# Tuning an antibody Fv against a DUF6894 family protein

The target, a DUF6894 family protein from Phyllobacteriaceae: MPRYFFHVAGECARTAANSDIELPDPNAAWSEAITTCGEMIKDLDGTLPIGTDWKMEVADDDGPIFVISVRSARLR

The starting antibody Fv: VH: EVKLVESGEGLVKPGGSLKLSCAASGFTFSDYKMSWVRQTPEKRLDWVAYITRGVGLAYYADTVKGRFTISRDNARNTLYLQMSSLKSEDTAMYYCTRVEKLGRTFIFDVWGTGTTVTVSS VL: DIVMTQSQKFMSTSVGDRVSVTCKASQNILSKLAWYQQKSGQSPKVVIYSASSRYSGVPDRFTGSGSGTDFTLTISNVQSEDLAEYFCHQSLEFPWTFGGGTKLEIK

This is the structural model for those sequences.
Amino acid sequence: MPRYFFHVAGECARTAANSDIELPDPNAAWSEAITTCGEMIKDLDGTLPIGTDWKMEVADDDGPIFVISVRSARLR
Amino acid sequence: EVKLVESGEGLVKPGGSLKLSCAASGFTFSDYKMSWVRQTPEKRLDWVAYITRGVGLAYYADTVKGRFTISRDNARNTLYLQMSSLKSEDTAMYYCTRVEKLGRTFIFDVWGTGTTVTVSS
Amino acid sequence: DIVMTQSQKFMSTSVGDRVSVTCKASQNILSKLAWYQQKSGQSPKVVIYSASSRYSGVPDRFTGSGSGTDFTLTISNVQSEDLAEYFCHQSLEFPWTFGGGTKLEIK
Repeated sequence: MPRYFFHVAGECARTAANSDIELPDPNAAWSEAITTCGEMIKDLDGTLPIGTDWKMEVADDDGPIFVISVRSARLR
Repeated sequence: EVKLVESGEGLVKPGGSLKLSCAASGFTFSDYKMSWVRQTPEKRLDWVAYITRGVGLAYYADTVKGRFTISRDNARNTLYLQMSSLKSEDTAMYYCTRVEKLGRTFIFDVWGTGTTVTVSS
Repeated sequence: DIVMTQSQKFMSTSVGDRVSVTCKASQNILSKLAWYQQKSGQSPKVVIYSASSRYSGVPDRFTGSGSGTDFTLTISNVQSEDLAEYFCHQSLEFPWTFGGGTKLEIK
């Protein structure tokens, strides 16, 4: 199975780990990225700071494939 | 029986490296968040690192960030802690823990028996 | 970092008594607090989660209370097997932090 690399970068308190995992195809890697991002936000129980800007990059041996960005901003 | 067993104890000099392992059994390892917690000789508990299920994203205590790496091998039901640039204040009993979110708290619901790391000159 | 303070390091009590262990957070942690019990020679075990909910198998004599910054673990009708060190722990934000512990002595 192809190997995919997940990297999250952003706020200092949210240092990403590298994860390499074998998944069948890019659709499986995308689904895993979505699920992981959703779980991270849910697990904060509303404590995500306003002004947050972090992202999850998914790559294979050929380089980056996907990115999910999480941003929040105060508009007033 | 749900069980966590740590290994990799050692005596190392400052600046040295050591890798801890934790064998998990009695539960579907890949479904659970995991963590390392250490207890100093003064009996203080310090959270060290946490890793999510799925892709295994990690979070670190400030005192170990950049020096320690938590990782997991779901096929082998094993959690790891790679420690480098070890300092005397890293001397502790290291516990492998299973993390569960109950209500609105993260708890360490299963603990291993611990493995000792001693860093001294 | 959120500092968790257990101001009493050591407490003595008698079987049958009621004892309260306190924990103070340096900032509001809502109810994101757990209590752990550690008996000599053993790994810690969770007894209370979400400030006031008993973990499975924990006797009714253990109760947790408080929210925000001030938390209390109360043990009613203390038994000899309650001899242990008790730690509070916050999981509001990283780094997760423990209190310094309170050692309960049964006389």

The site spans helical residues (E32, T35, T36, E39, M40, D43, L44), strand residues (F6, V8, A17 to I21, M56) and loops (R14 to A16, D45, T47). Binder residues are marked HC or LC, for heavy or light chain, and numbered sequentially along each; unmarked residues are the target's.

All structures and outcomes here are computed, not measured. Each trial modifies the baseline, the best design so far. The first baseline has no reliably modelled binding pose.

## 1. HC L57Q

Q: What does a polar amide do in place of this CDR-H2 leucine?

A: HC L57Q underperforms in silico. Neither version docks convincingly, so contacts cannot explain why.

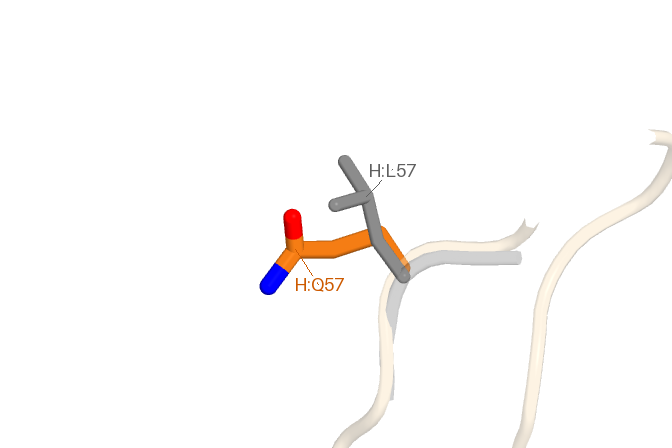
HC L57Q, with the old binder overlaid on the new pose, the old side chain gray and the new one orange; target residues, blue in these close-ups, are too distant to draw here. Here and below, any dashes link polar atoms that lie close in one sampled model; the description keeps to bonds found in a majority of the models.

## 2. HC F106W

Q: How does a larger ring fare in CDR-H3?

A: HC F106W is computed to be unfavorable. The pose remains uncertain, leaving the cause unknown.

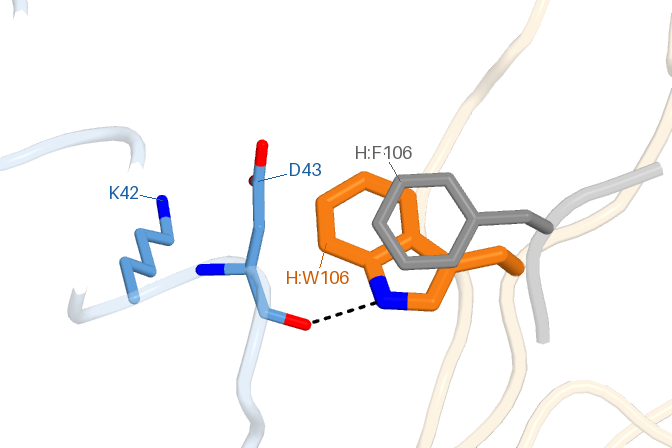
HC F106W with target K42 and D43.

## 3. HC G54S+R104H

Q: What follows from serine in CDR-H2 and histidine in CDR-H3?

A: HC G54S+R104H scores about level with the baseline. Contacts do emerge, with HC S54 hydrogen-bonding to E32 and HC H104 to D45, but the baseline stands.

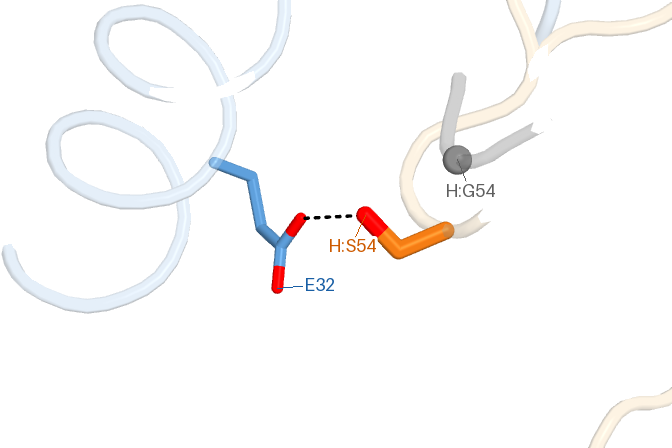
HC G54S with target E32.

## 4. HC R53G

Q: What if a CDR-H2 arginine loses its side chain?

A: HC R53G underperforms in silico. It removes a positive charge and loosens the backbone, but without a dependable pose neither can be blamed.

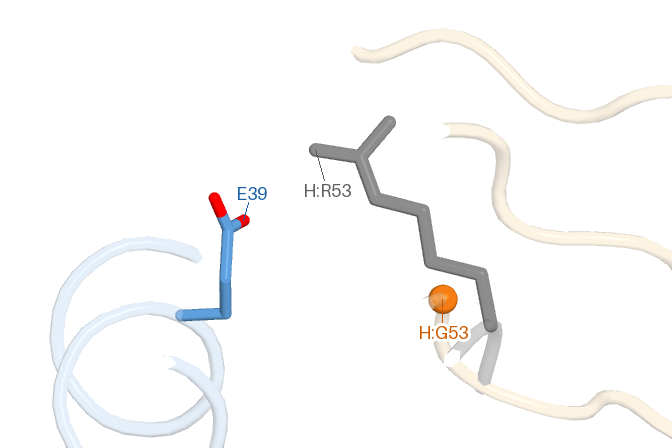
HC R53G with target E39.

## 5. HC G54R

Q: How does arginine compare with glycine in CDR-H2?

A: HC G54R outperforms the baseline in silico by a wide margin and is carried forward. A defined pose appears, with HC R54 forming a salt bridge to E32. Its long, positive side chain plausibly anchors the loop to the acidic helix.

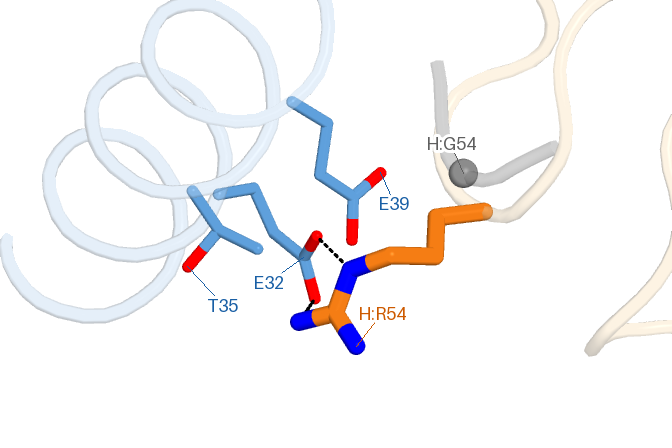
HC G54R with target E32, T35 and E39.

## 6. HC F106Y

Q: What does a hydroxyl on the CDR-H3 ring change?

A: HC F106Y is computed to be strongly unfavorable. Tyrosine rests against D43 as phenylalanine does and adds a hydrogen bond to it. However, the salt bridges from HC K33 to D43 and LC E93 to R14 vanish, as does HC Y59's packing on A17. The hydroxyl may compete with the lysine for D43.

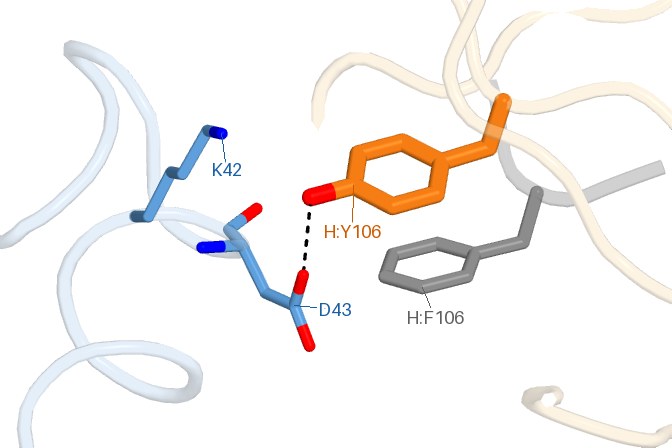
HC F106Y with target K42 and D43.

## 7. HC R54G+A58M

Q: What happens when glycine returns to CDR-H2 alongside a methionine?

A: HC R54G+A58M underperforms in silico. HC M58 keeps the backbone hydrogen bond with N18 and adds packing on N18 and S19. But glycine only grazes I21 and E32, and HC L57 leaves F6. The missing E32 salt bridge is a likely cost, given trial 5.

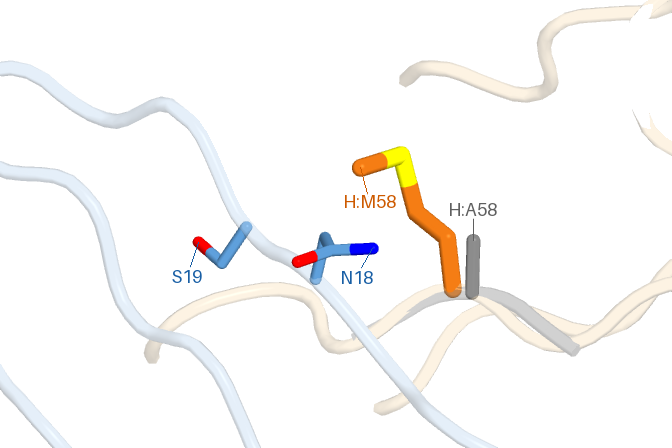
HC A58M with target N18 and S19.

## 8. HC L57E+R104S

Q: How do glutamate in CDR-H2 and serine in CDR-H3 fare together?

A: HC L57E+R104S falls far below the baseline in silico, and the pose becomes unreliable. In the baseline, HC L57 nestles against F6, V8, A17 and N18, while HC R104 only brushes D45. A carboxylate probably suits that largely nonpolar patch poorly, though both substitutions also make the binder more negative against an acidic site.

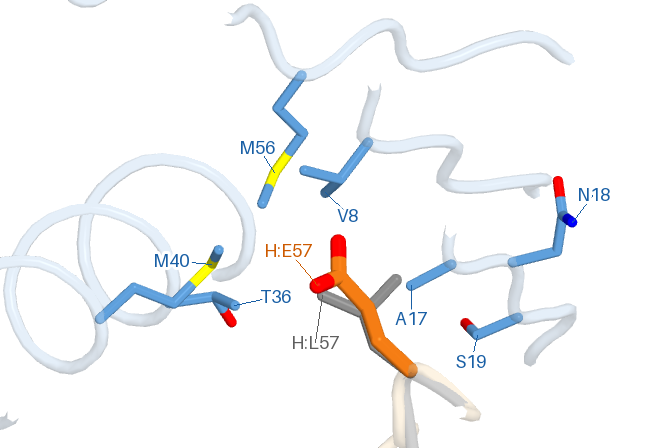
HC L57E, overlaid on the earlier design's pose, with target residues including V8, A17, N18 and M40.

## 9. LC E93Q

Q: What does neutralizing a CDR-L3 glutamate do?

A: LC E93Q is computed to be unfavorable. Glutamate pairs with R14, whereas the similarly sized glutamine finds no lasting partner. Charge appears to hold this contact together.

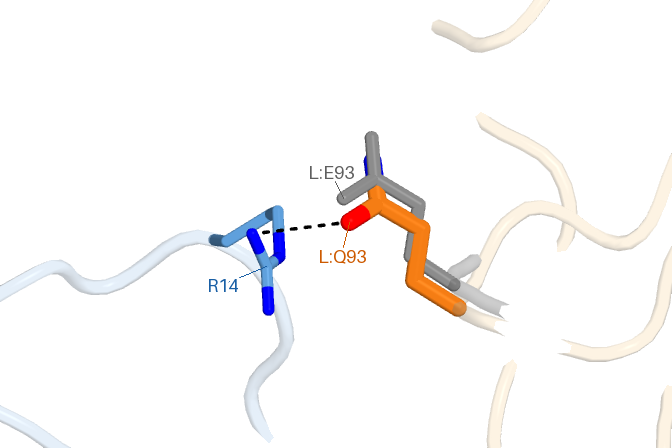
LC E93Q with target R14.

## 10. HC G56L + LC K32Y

Q: What comes of bulkier residues in CDR-H2 and CDR-L1?

A: HC G56L + LC K32Y underperforms in silico. Leucine, like glycine, merely skims the strand around N18, and tyrosine reduces the D45 salt bridge to a hydrogen bond. The pose shifts: HC V55 loses its backbone hydrogen bond to S19, and HC L57 trades F6 and A17 for M40. Either substitution could be responsible.

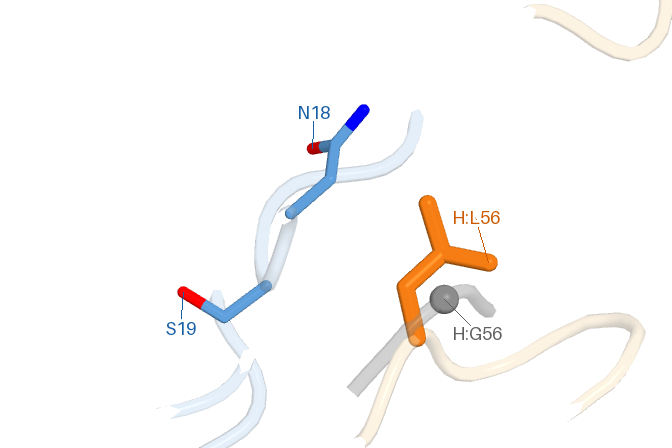
HC G56L with target N18 and S19.

## 11. HC T52R+A58K

Q: How does CDR-H2 respond to more positive charge?

A: HC T52R+A58K outperforms the baseline in silico and replaces it. Where threonine has no stable contact, HC R52 forms salt bridges with E11, E39 and D43 and lies against M40. HC K58 preserves the backbone bond with N18. HC Y59 gains a hydrogen bond to E11, while LC E93 releases R14. Arginine looks like the main contributor, but it is not tested alone.

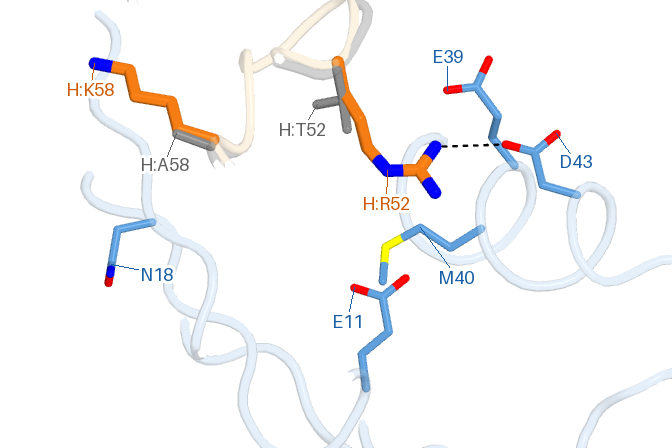
HC T52R+A58K with target E11, N18, E39, M40 and D43.

## 12. HC L57I

Q: What does leucine's isomer do in CDR-H2?

A: HC L57I is computed to be highly unfavorable. Of leucine's partners F6, V8, A17 and N18, isoleucine retains only V8. The backbone bond of HC K58 slips from N18 to A17, and HC Y59 loses E11 and A17. Branching nearer the backbone seems to disturb the loop's alignment with the strand.

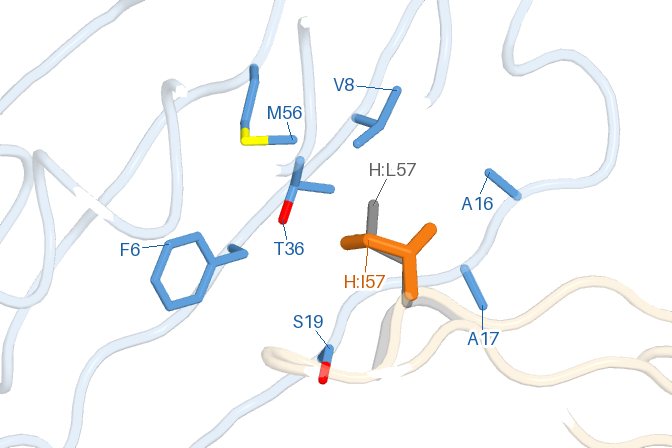
HC L57I with target residues including F6, V8 and A17.

## 13. HC Y59Q

Q: How does glutamine compare with this CDR-H2 tyrosine?

A: HC Y59Q underperforms heavily in silico. Tyrosine packs against E11 and A17 and hydrogen-bonds to E11; glutamine reaches only T15. HC K101 gains a bond to the K42 backbone and LC E93 regains R14, but these apparently cannot replace the ring's broad surface.

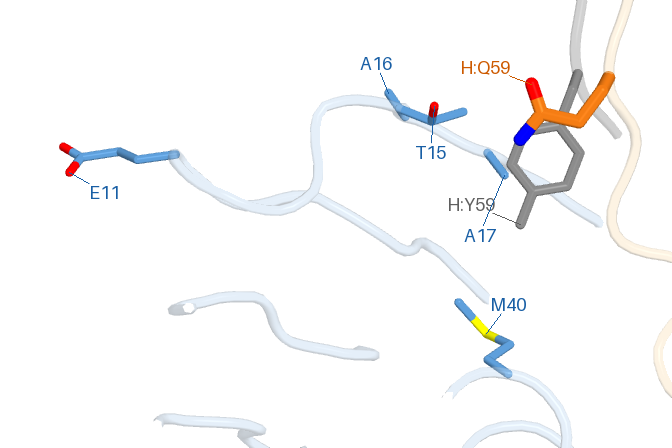
HC Y59Q with target residues including E11, T15 and A17.

## 14. HC K33R+L57I

Q: What happens when that isoleucine comes with arginine in CDR-H1?

A: HC K33R+L57I is computed to be roughly neutral, so the baseline stays. HC R33 extends lysine's D43 salt bridge to E39. HC I57 touches V8 and M56, and HC K58 again loses N18. Since isoleucine alone does so poorly, arginine seems to offset it.

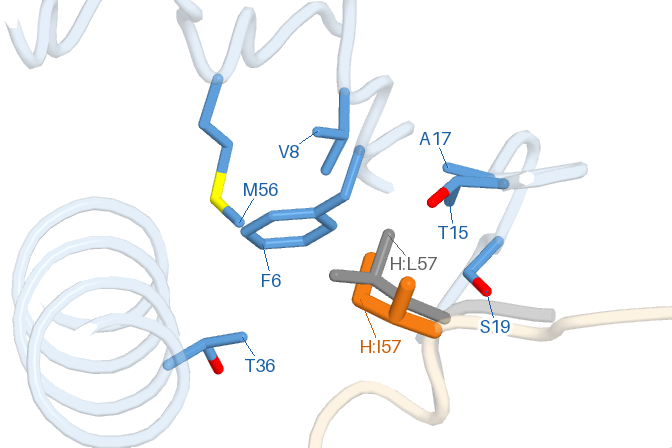
HC L57I with target residues including F6, V8, A17 and M56.

## 15. HC K33Q+R54T

Q: What if neutral polar residues replace charges in CDR-H1 and CDR-H2?

A: HC K33Q+R54T is computed to be very unfavorable. Glutamine gives up the D43 salt bridge, and threonine offers E32 only a hydrogen bond. HC R52 also leaves M40, and HC L57 leaves F6 and N18. The helix seems to prefer charged partners, though the individual costs cannot be separated.

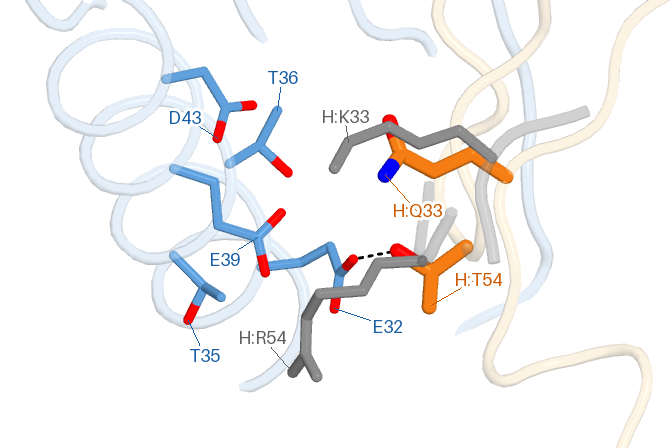
HC K33Q+R54T with target E32, T35, T36, E39 and D43.

## 16. HC K33R

Q: What does the CDR-H1 arginine do alone?

A: HC K33R outperforms in silico and becomes the baseline. Lysine pairs with just D43, while arginine packs against E39 and forms salt bridges with both, probably because its broad guanidinium group can span a helical turn. HC K101 now leans on D43, and HC L57 exchanges F6 for T36.

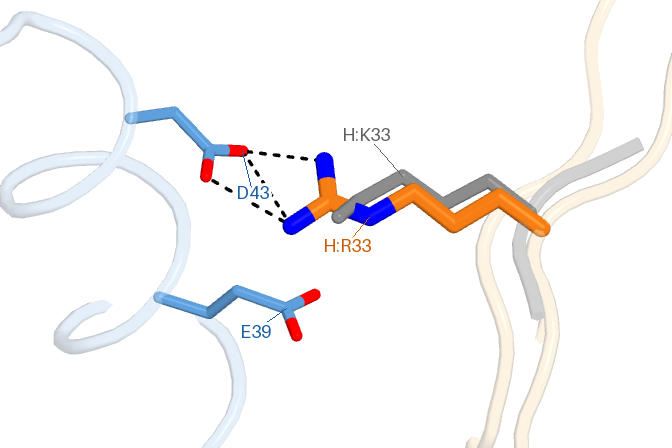
HC K33R with target E39 and D43.

## 17. HC V55Y

Q: How does an aromatic ring fare in place of this CDR-H2 valine?

A: In silico, HC V55Y underperforms badly. Valine sits against F6 and E32, its backbone bonded to S19. Tyrosine keeps E32 and reaches I21 and L23, but loses F6 and S19. HC L57 lets go of A17 and N18, and HC K58 loses its N18 bond, suggesting that the ring pries the loop off the strand.

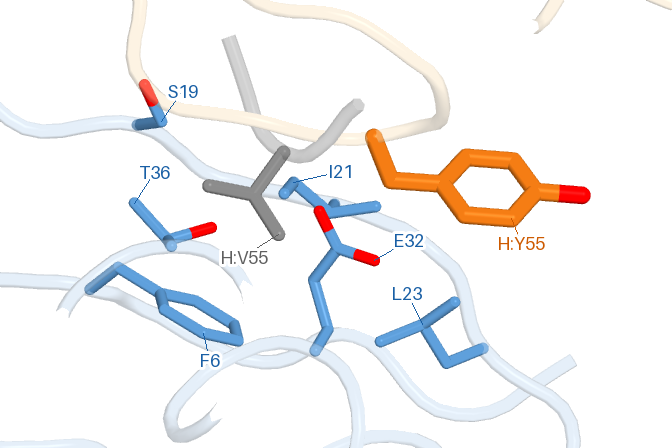
HC V55Y with target residues including F6, S19, I21, L23 and E32.

## The resulting design

The best design comes from trial 16 and carries HC K33R+T52R+G54R+A58K. It far outperforms the start in silico, with a confidently predicted interface.

Its sequence: VH: EVKLVESGEGLVKPGGSLKLSCAASGFTFSDYRMSWVRQTPEKRLDWVAYIRRRVGLKYYADTVKGRFTISRDNARNTLYLQMSSLKSEDTAMYYCTRVEKLGRTFIFDVWGTGTTVTVSS VL: DIVMTQSQKFMSTSVGDRVSVTCKASQNILSKLAWYQQKSGQSPKVVIYSASSRYSGVPDRFTGSGSGTDFTLTISNVQSEDLAEYFCHQSLEFPWTFGGGTKLEIK

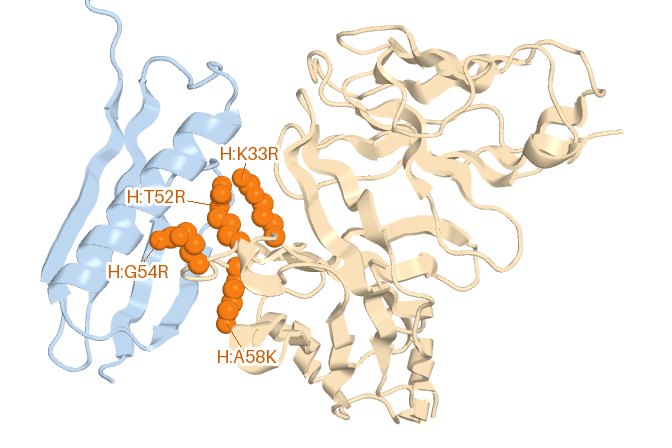
The final complex, with the target pale blue, the binder pale orange and side chains that differ from the start as orange spheres.

## What this target wants

The predictions favor long, positive side chains along the acidic helix: HC R54 for E32, HC R33 and R52 for E39 and D43, and HC R53 for E39. HC K101 and LC K32 pair with D45 just beyond it. LC E93 helps while it reaches R14, but the final interface does without that bridge.

At the strands, the predictions favor precise shape. Compact HC V55 covers F6, HC L57 fits against V8, A17, N18 and T36, and aromatic HC Y59 rests on A17. Backbone hydrogen bonds from HC V55 to S19 and HC K58 to N18 align the loop, the latter forming with alanine, methionine or lysine.

The computed results argue against trading salt bridges for neutral hydrogen bonds, a bulky ring at HC 55, polar or beta-branched residues at HC 57, glutamine at HC 59, and tyrosine or tryptophan in place of HC F106.